Student: The site on this target is a chemical patchwork. Leu27, Leu56 and Phe134 offer grease, while Asp49, His55, Gln59 and Gln138 bring charge or polarity, all on neighbouring helices. How does a small helical binder satisfy both? The target is a rubrerythrin diiron-binding domain-containing protein from Chloroflexota, and the binder is an 82-residue minibinder.
Target sequence: MNQQDRTIAALFDRLIRGEKATQTFYLRLSEMFAHEPRAAEVWWKLAADEASHIHLLEQAREGLTAEQLAAPADPEFLRVARNAAAHSPEEGLAQVQTLEDAYQLAHATEHTEFNAVFEVVISELFPVAVQRPFVRSQLQEHVDRLGALEPPEWRYSVVAKRGTEGEK
Starting binder: LEDAIKFLLFAANRVFDAESERDFLDALYFASNVYDHFLEAVGLSDDDDSVDEVYELARGVLDEDEADRIADTVRKIRRARQ

This is the structural model for those sequences.
């Protein structure tokens, strides 16, 4: 139904799907760079952050009534969430040969309208007051984790593995 | 305080509801971050007294079963940090 595709419930569903896709993307990177513990730890933590984002979305949704969930969502938020769910970052994994490739893909993934919509939904539309500073802190730490992958010269030297029997 | 304790309970419930090792690790990671946020908000440090101190704060808001969940979760967090 067109109406059900435009609801607050639909917005939550799409945001959660977007977070799950990003979680899977980071879990794959953690596996691909398992031989480089420094990088693998960064990818693991980024994946764990995405799971935390899902928990926050689930908590916010659990606090809403059926009437609230059926209400219309902002069309721009729906557009952003729908676009993110349709274009998983996993699509770029086949092109990842070095840690630099993974870094660039992750950096692009983390600098999107999706993260802005997520923060608005959790902090402004459906806030729990004690959670707002937590959400802000966690989102900042999440973005900052890529800084542990400096310097770029090192990232060019780390090659992704494609499978256990094929790895170097 | 009450909202902070309820948020910590929410995180503890995710740990108890976990159905796989991956879900458990993710939930414990989330709970660990919520726990640190809670400690900062109430002016406590993460030390050997924390389980009992957090339990006592939780009992001011929650029933025994709920406070036990929080205490058990804090024990798991602290064990994982060692």
């Amino acid at each position: 139904m067109n109406q059900q595709d435009r609801t607050i419930a639909a917005l939550f569903d799409r945001l959660i799907r977007g977070e799950k896709a990003t979680q899977t993307f980071y879990l794959r990177l953690s596996e691909m760079f398992a031989h480089e513990p420094r990088a693998a730890e960064v990818w693991w933590k980024l994946a764990a952050d995405e799971a935390s984002h899902i928990h926050l979305l689930e908590q916010a949704r659990e606090g809403l009534t059926a009437e609230q969930l059926a209400a219309p969502a902002d069309p721009e938020f729906l557009r952003v969430a729908r676009n993110a769910a349709a274009h998983s970052p996993e699509e770029g994994l086949a092109q990842v040969q070095t840690l630099e490739d993974a870094y660039q893909l992750a950096h692009a993934t983390e600098h999107t309208e999706f993260n802005a919509v997520f923060e608005v939904v959790i902090s402004e539309l459906f806030p729990v007051a004690v959670q707002r500073p937590f959400v802000r802190s966690q989102l900042q730490e999440h973005v900052d984790r890529l800084g542990a992958l400096e310097p770029p010269e090192w990232r060019y030297s780390v090659v992704a593995k494609r499978g256990t029997e094929g790895e170097k | 305080l009450e909202d902070a304790i309820k948020f910590l309970l929410f995180a503890a419930n995710r740990v108890f509801d976990a159905e796989s090792e991956r879900d458990f690790l993710d939930a414990l990671y989330f709970a660990s971050n919520v726990y640190d946020h809670f400690l900062e908000a109430v002016g406590l440090s993460d030390d050997d007294d924390s389980v009992d101190e957090v339990y006592e704060l939780a009992r001011g808001v929650l029933d025994e079963d709920e406070a036990d969940r929080i205490a058990d979760t804090v024990r798991k967090i602290r064990r994982a940090r060692q």

Tutor: We can take the swaps singly, each judged against the working design, which at first is the starting binder. The structures are computed, and every verdict on binding comes from a predicted interface score, not a measurement. Whether any of these proteins really binds is unknown.

Student: Start in the binder's second helix, with Phe30Ser. Is the binder a worse binder after this swap than the working design is?

Tutor: Yes, it is predicted to bind far worse, so Phe30 stays. Phe30 packs against the target's Ser52, His55, Leu56 and Phe134. With serine, the model no longer settles on a reliable placement, so there are no new contacts to read. A likely reason is that serine is too small and polar to replace the ring's greasy surface.

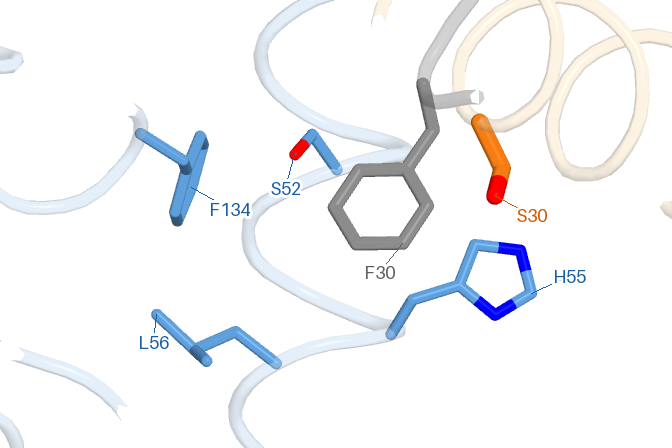
Phe30Ser, with the old side chain in gray, the new one in orange and the target's Ser52, His55, Leu56 and Phe134 in blue. Dashes in these pictures mark polar contacts in a single prediction; the text goes by what most predictions agree on, which may be fewer bonds.

Student: Then keep the ring and add a hydroxyl. Rate Phe30Tyr: helps, hurts, or neutral?

Tutor: Hurts, and by a large margin in the prediction. The working design keeps Phe30. Again the modelled complex has no trustworthy arrangement. Tyrosine is still aromatic, so losing the ring can't be the explanation here. Perhaps the added polar group is unwelcome where phenylalanine packs against Leu56 and Phe134.

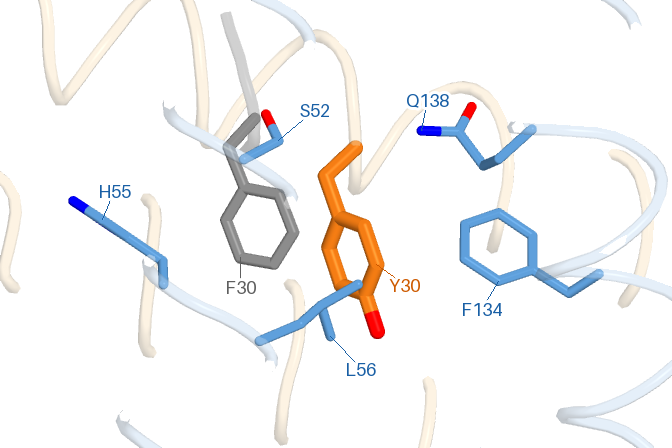
Phe30Tyr, shown with the target's Ser52, His55, Leu56, Phe134 and Gln138.

Student: Earlier in the same helix is Leu25. Could you say whether Leu25Ile is a favourable change for binding the target?

Tutor: Neutral, neither favourable nor harmful, by the prediction, and the mutant isn't carried forward. Leu25 only grazes the target's Trp44, whereas isoleucine packs against it. The two side chains are equally greasy and nearly the same size, which probably explains why so little changes.

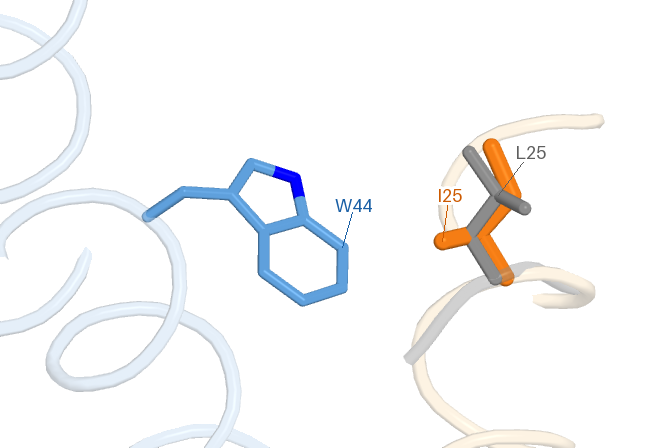
Leu25Ile, shown with the target's Trp44.

Student: Near the start of that helix is Arg22. If the binder carried Arg22Val, would its binding to the target get stronger?

Tutor: No, it would weaken instead, and the predicted drop is large. Arg22 remains. In the working design it lies against the target's Leu27. The valine mutant gives no dependable pose, so its contacts can't be compared. Valine is shorter and uncharged, and may not replace what arginine's long chain provides.

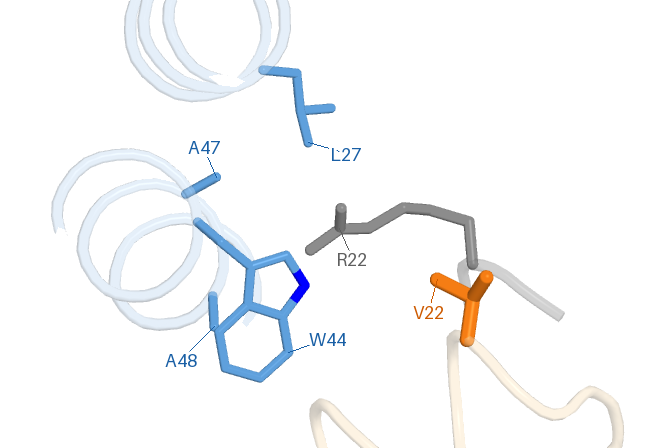
Arg22Val, shown with the target's Leu27, Trp44, Ala47 and Ala48.

Student: Now Tyr29, one turn before Phe30's far neighbours. In what direction, if any, would Tyr29His move binding to the target?

Tutor: No direction; it is predicted to stay put, and Tyr29 is kept. Tyrosine packs on the target's Trp44, Ala48 and Asp49 and hydrogen-bonds to Asp49 and Arg145. Histidine keeps the packing on Ala48 and the hydrogen bond to Asp49, but loses the rest. Both are aromatic and can hydrogen-bond, so the part that survives may be enough.

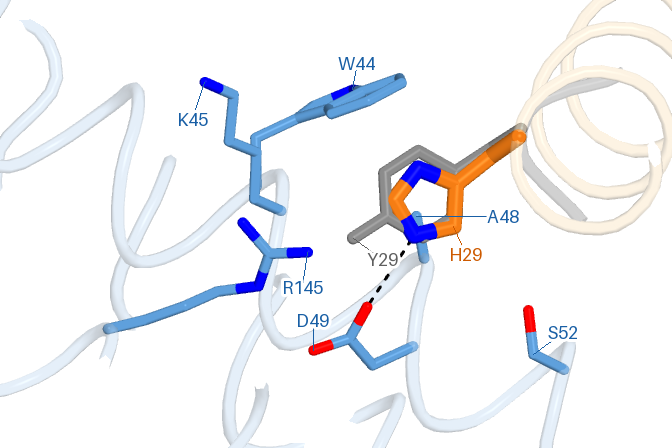
Tyr29His, shown with the target's Trp44, Lys45, Ala48, Asp49, Ser52 and Arg145.

Student: Back to position 25 with something bulkier. Is the binder a worse binder after Leu25Phe than the working design is?

Tutor: No, it is expected to bind about the same, and Leu25 stays. Phenylalanine packs on the target's Trp44, one aromatic ring against another. In exchange, the binder's Arg22 loses its contact with Leu27 and Tyr29 loses Trp44. The gain and the losses may roughly cancel.

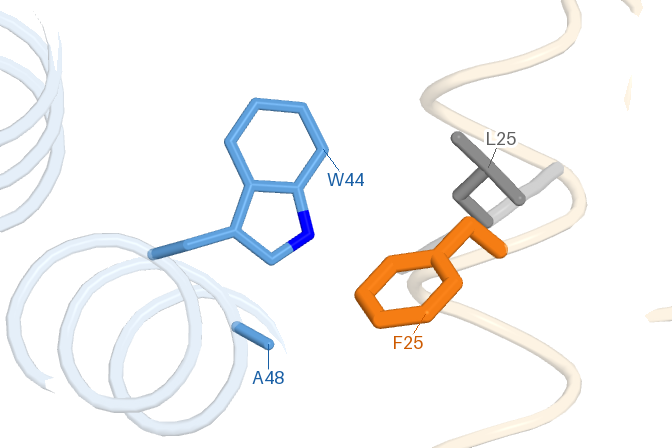
Leu25Phe, shown with the target's Trp44 and Ala48.

Student: Over to the first helix. Rate Ala4Phe: helps, hurts, or neutral?

Tutor: Neutral in the prediction, so Ala4 is retained. Alanine scarcely reaches the target's Val130, while phenylalanine packs on it, and the binder's Asp3 also picks up Val128. The added greasy contact is sensible chemistry, yet it brings no predicted gain, and the contacts don't say why.

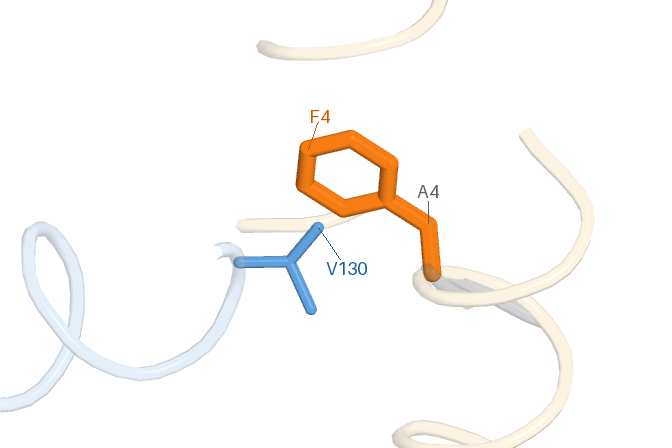
Ala4Phe, shown with the target's Val130.

Student: Next door is Asp3. Could you say whether Asp3Glu is a favourable change for binding the target?

Tutor: Neutral again, as modelled, and Asp3 remains. Aspartate packs on the target's Val130; the longer glutamate reaches Val128 too. Elsewhere, the binder's Arg14 gains a salt bridge with the target's Glu62. The negative charge is unchanged at position 3, which fits a small effect, though the extra contacts earn nothing visible.

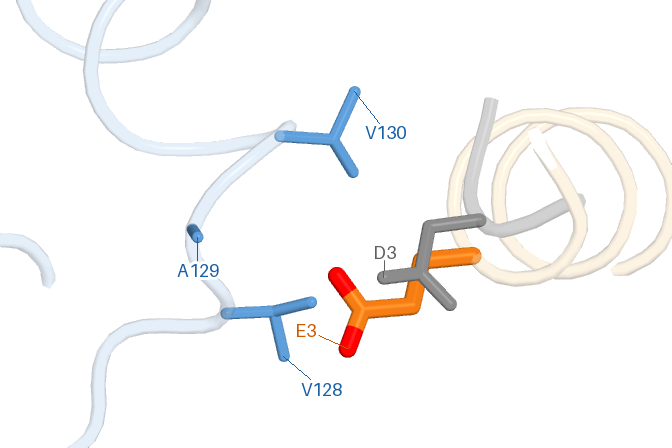
Asp3Glu, shown with the target's Val128, Ala129 and Val130.

Student: Return to Arg22 and reverse its charge. If the binder carried Arg22Glu, would its binding to the target get stronger?

Tutor: No, it is predicted to weaken greatly, so arginine is kept. Glutamate makes no steady contact with the target, and the packing on Leu27 disappears. The binder's Asp26 also loses its hydrogen bond to Gln23, while Asp3 gains Val128. Losing Leu27 can't be the whole story, because Leu25Phe lost that contact as well without a predicted penalty.

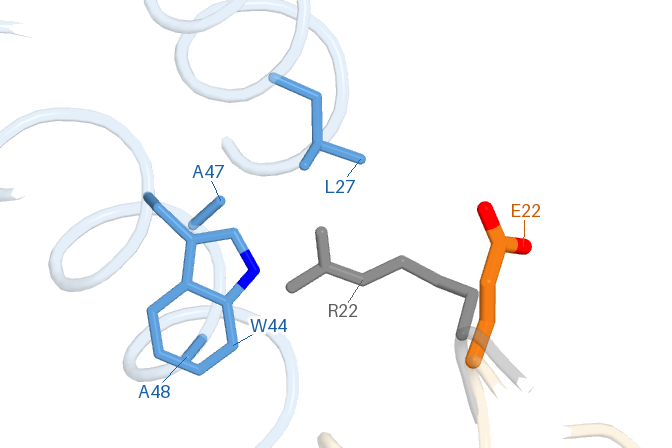
Arg22Glu, shown with the target's Leu27, Trp44, Ala47 and Ala48.

Student: One more at that position: in what direction, if any, would Arg22Pro move binding to the target?

Tutor: Downward, according to the prediction, though less steeply than with valine or glutamate. Arg22 stays. Proline finds no steady contact either. It is also a poor fit inside a helix, which may contribute, but the contacts don't explain why it fares less badly than the other two.

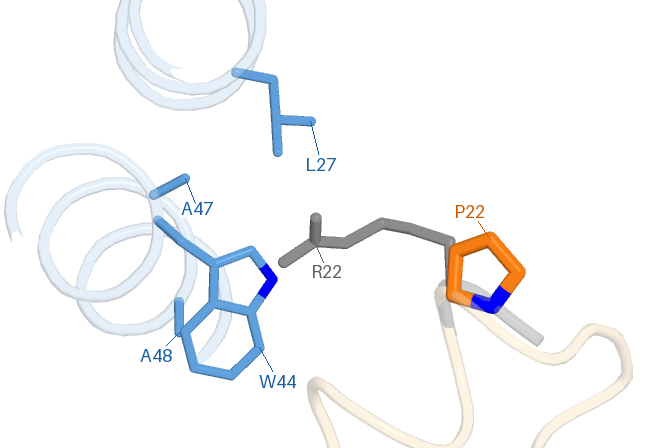
Arg22Pro, shown with the target's Leu27, Trp44, Ala47 and Ala48.

Student: In the first helix, Phe10 could become polar. Is the binder a worse binder after Phe10Asn than the working design is?

Tutor: No, it is predicted to bind better, so Asn10 is carried forward. Phe10 packs on the target's His55 and Gln59; asparagine instead hydrogen-bonds to His55. That comes despite two losses, Phe7's contact with Gln59 and Asp26's hydrogen bond to Gln23. My inference is that a polar side chain suits these two polar neighbours better than a greasy ring does.

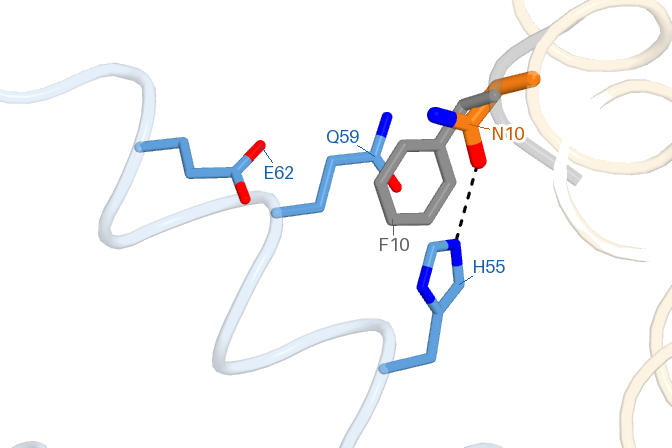
Phe10Asn, shown with the target's His55, Gln59 and Glu62.

Student: With Asn10 in place, try similar chemistry one turn earlier. Rate Phe7Gln: helps, hurts, or neutral?

Tutor: Hurts, with a large predicted loss, and Phe7 stays. In the working design it packs on the target's Leu56, Gln131 and Phe134. The glutamine mutant has no reliable modelled pose. Glutamine is polar and has no ring, so it probably makes a poor partner for Leu56 and Phe134.

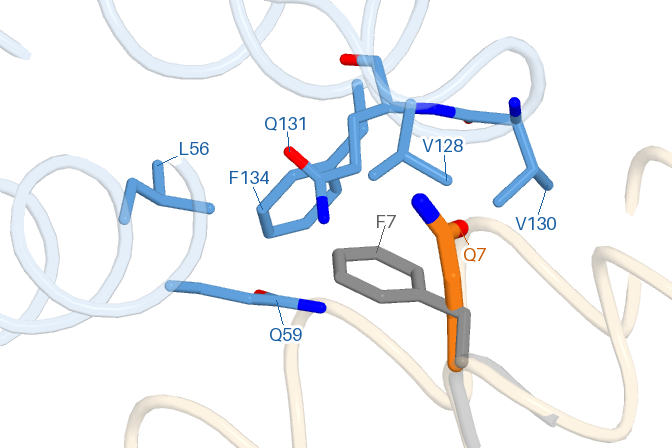
Phe7Gln, laid onto the earlier design's pose, with the target's Leu56, Gln59, Val128, Val130, Gln131 and Phe134.

Student: Asn33, in the second helix, is already polar. Could you say whether Asn33Asp is a favourable change for binding the target?

Tutor: No, unfavourable by the prediction, so Asn33 is kept. Asparagine packs on the target's Phe134 and Gln138 and hydrogen-bonds to Gln138. Aspartate keeps only Phe134, and its negative charge comes close to the target's Asp49 and Glu141. Repulsion between like charges is the likely problem.

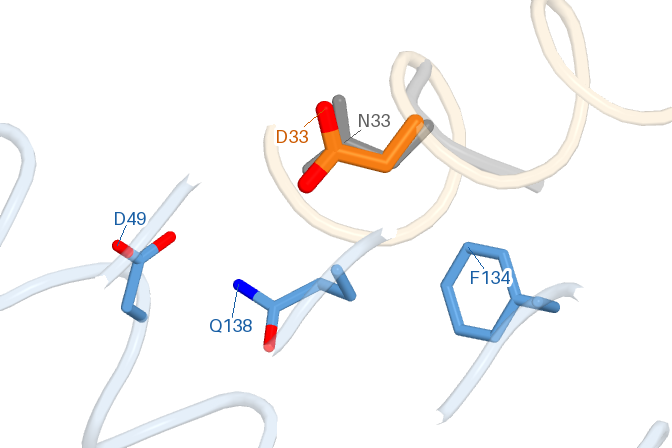
Asn33Asp, shown with the target's Asp49, Phe134 and Gln138.

Student: Further along that helix is His37. If the binder carried His37Lys, would its binding to the target get stronger?

Tutor: No, the prediction is that it would weaken, and His37 stays. Histidine packs on the target's Pro133 and Phe134. Lysine keeps Phe134 and gains a hydrogen bond to Ser137, but loses Pro133, and the binder's Asn33 loses its contacts with Gln138. A flexible charged chain may be a weaker partner for proline and phenylalanine than a flat ring.

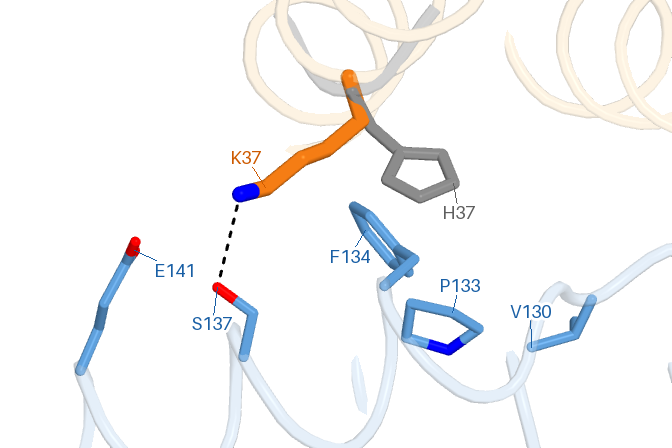
His37Lys, shown with the target's Val130, Pro133, Phe134, Ser137 and Glu141.

Student: What about a ring without the polarity? In what direction, if any, would His37Phe move binding to the target?

Tutor: No direction; predicted binding stays level, and histidine is retained. Phenylalanine keeps Pro133 and Phe134 and adds Val130. An aromatic ring is common to both versions, which may be why they score alike.

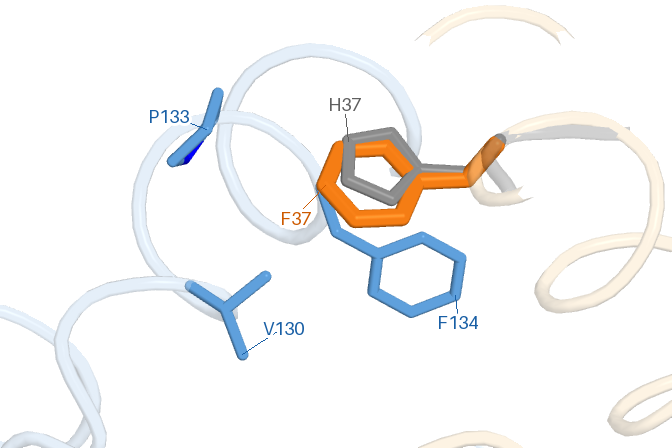
His37Phe, shown with the target's Val130, Pro133 and Phe134.

Student: Position 29 can get the same treatment. Is the binder a worse binder after Tyr29Phe than the working design is?

Tutor: No, it is predicted to bind about the same, so Tyr29 stays. Phenylalanine keeps the packing on the target's Trp44, Ala48 and Asp49 and adds Lys45, but gives up the hydrogen bonds to Asp49 and Arg145. Asp3 also gains Val128. The extra packing may make up for the lost polar contacts.

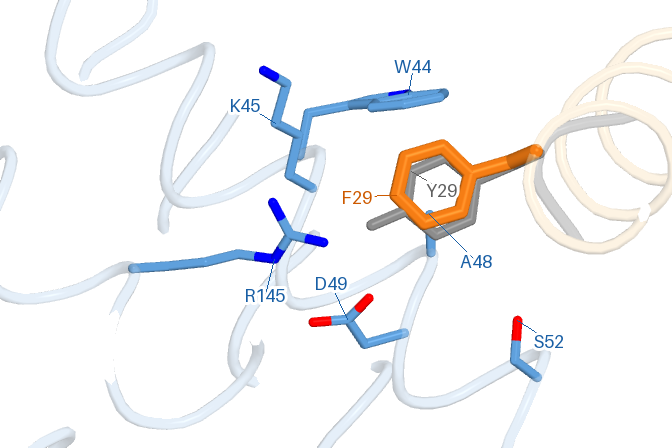
Tyr29Phe, shown with the target's Trp44, Lys45, Ala48, Asp49, Ser52 and Arg145.

Student: Last position on my list: Arg14, in the first helix. Rate Arg14Trp: helps, hurts, or neutral?

Tutor: Helps, by the prediction, so Trp14 joins Asn10 in the working design. Arg14 packs on the target's His55; tryptophan covers both Ala51 and His55, and the binder's Phe7 gains Phe126. A broad aromatic surface probably suits this spot better than a charged chain.

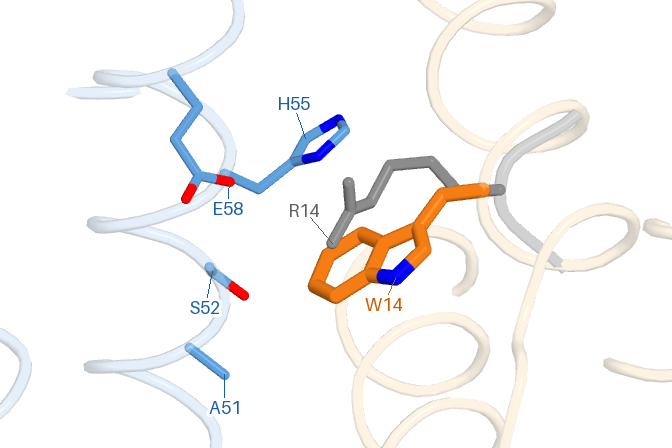
Arg14Trp, shown with the target's Ala51, Ser52, His55 and Glu58.

Student: So the overall best is the starting binder with Phe10Asn + Arg14Trp?

Tutor: Yes. It is predicted to bind far better than the start, with a confidently modelled interface.
Final binder: LEDAIKFLLNAANWVFDAESERDFLDALYFASNVYDHFLEAVGLSDDDDSVDEVYELARGVLDEDEADRIADTVRKIRRARQ

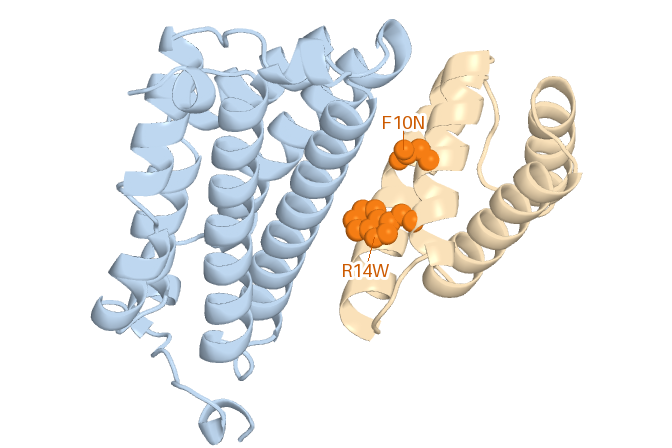
The whole final complex, with the target in pale blue, the binder in pale orange and the side chains changed from the start as orange spheres.

Student: What, then, does this target want from a binder?

Tutor: The predictions favor a greasy aromatic core. Phe30 and Phe7 meet Leu56 and Phe134 there; serine or tyrosine at 30, and glutamine at 7, are best avoided. Beside it, around His55, they favor a small polar residue at 10 and a broad aromatic at 14, though each rests on a single swap.

At 33, keep a neutral polar side chain for Gln138 and avoid negative charge near Asp49 and Glu141. At 37, prefer a ring, histidine or phenylalanine, over lysine. Keep arginine at 22: valine, glutamate and proline all lose out, for reasons the contacts only partly show. Position 29 accepts tyrosine, histidine or phenylalanine, so its full set of hydrogen bonds seems dispensable. Positions 3, 4 and 25 tolerate the swaps tried, a reminder that an extra contact at the edge need not improve predicted binding.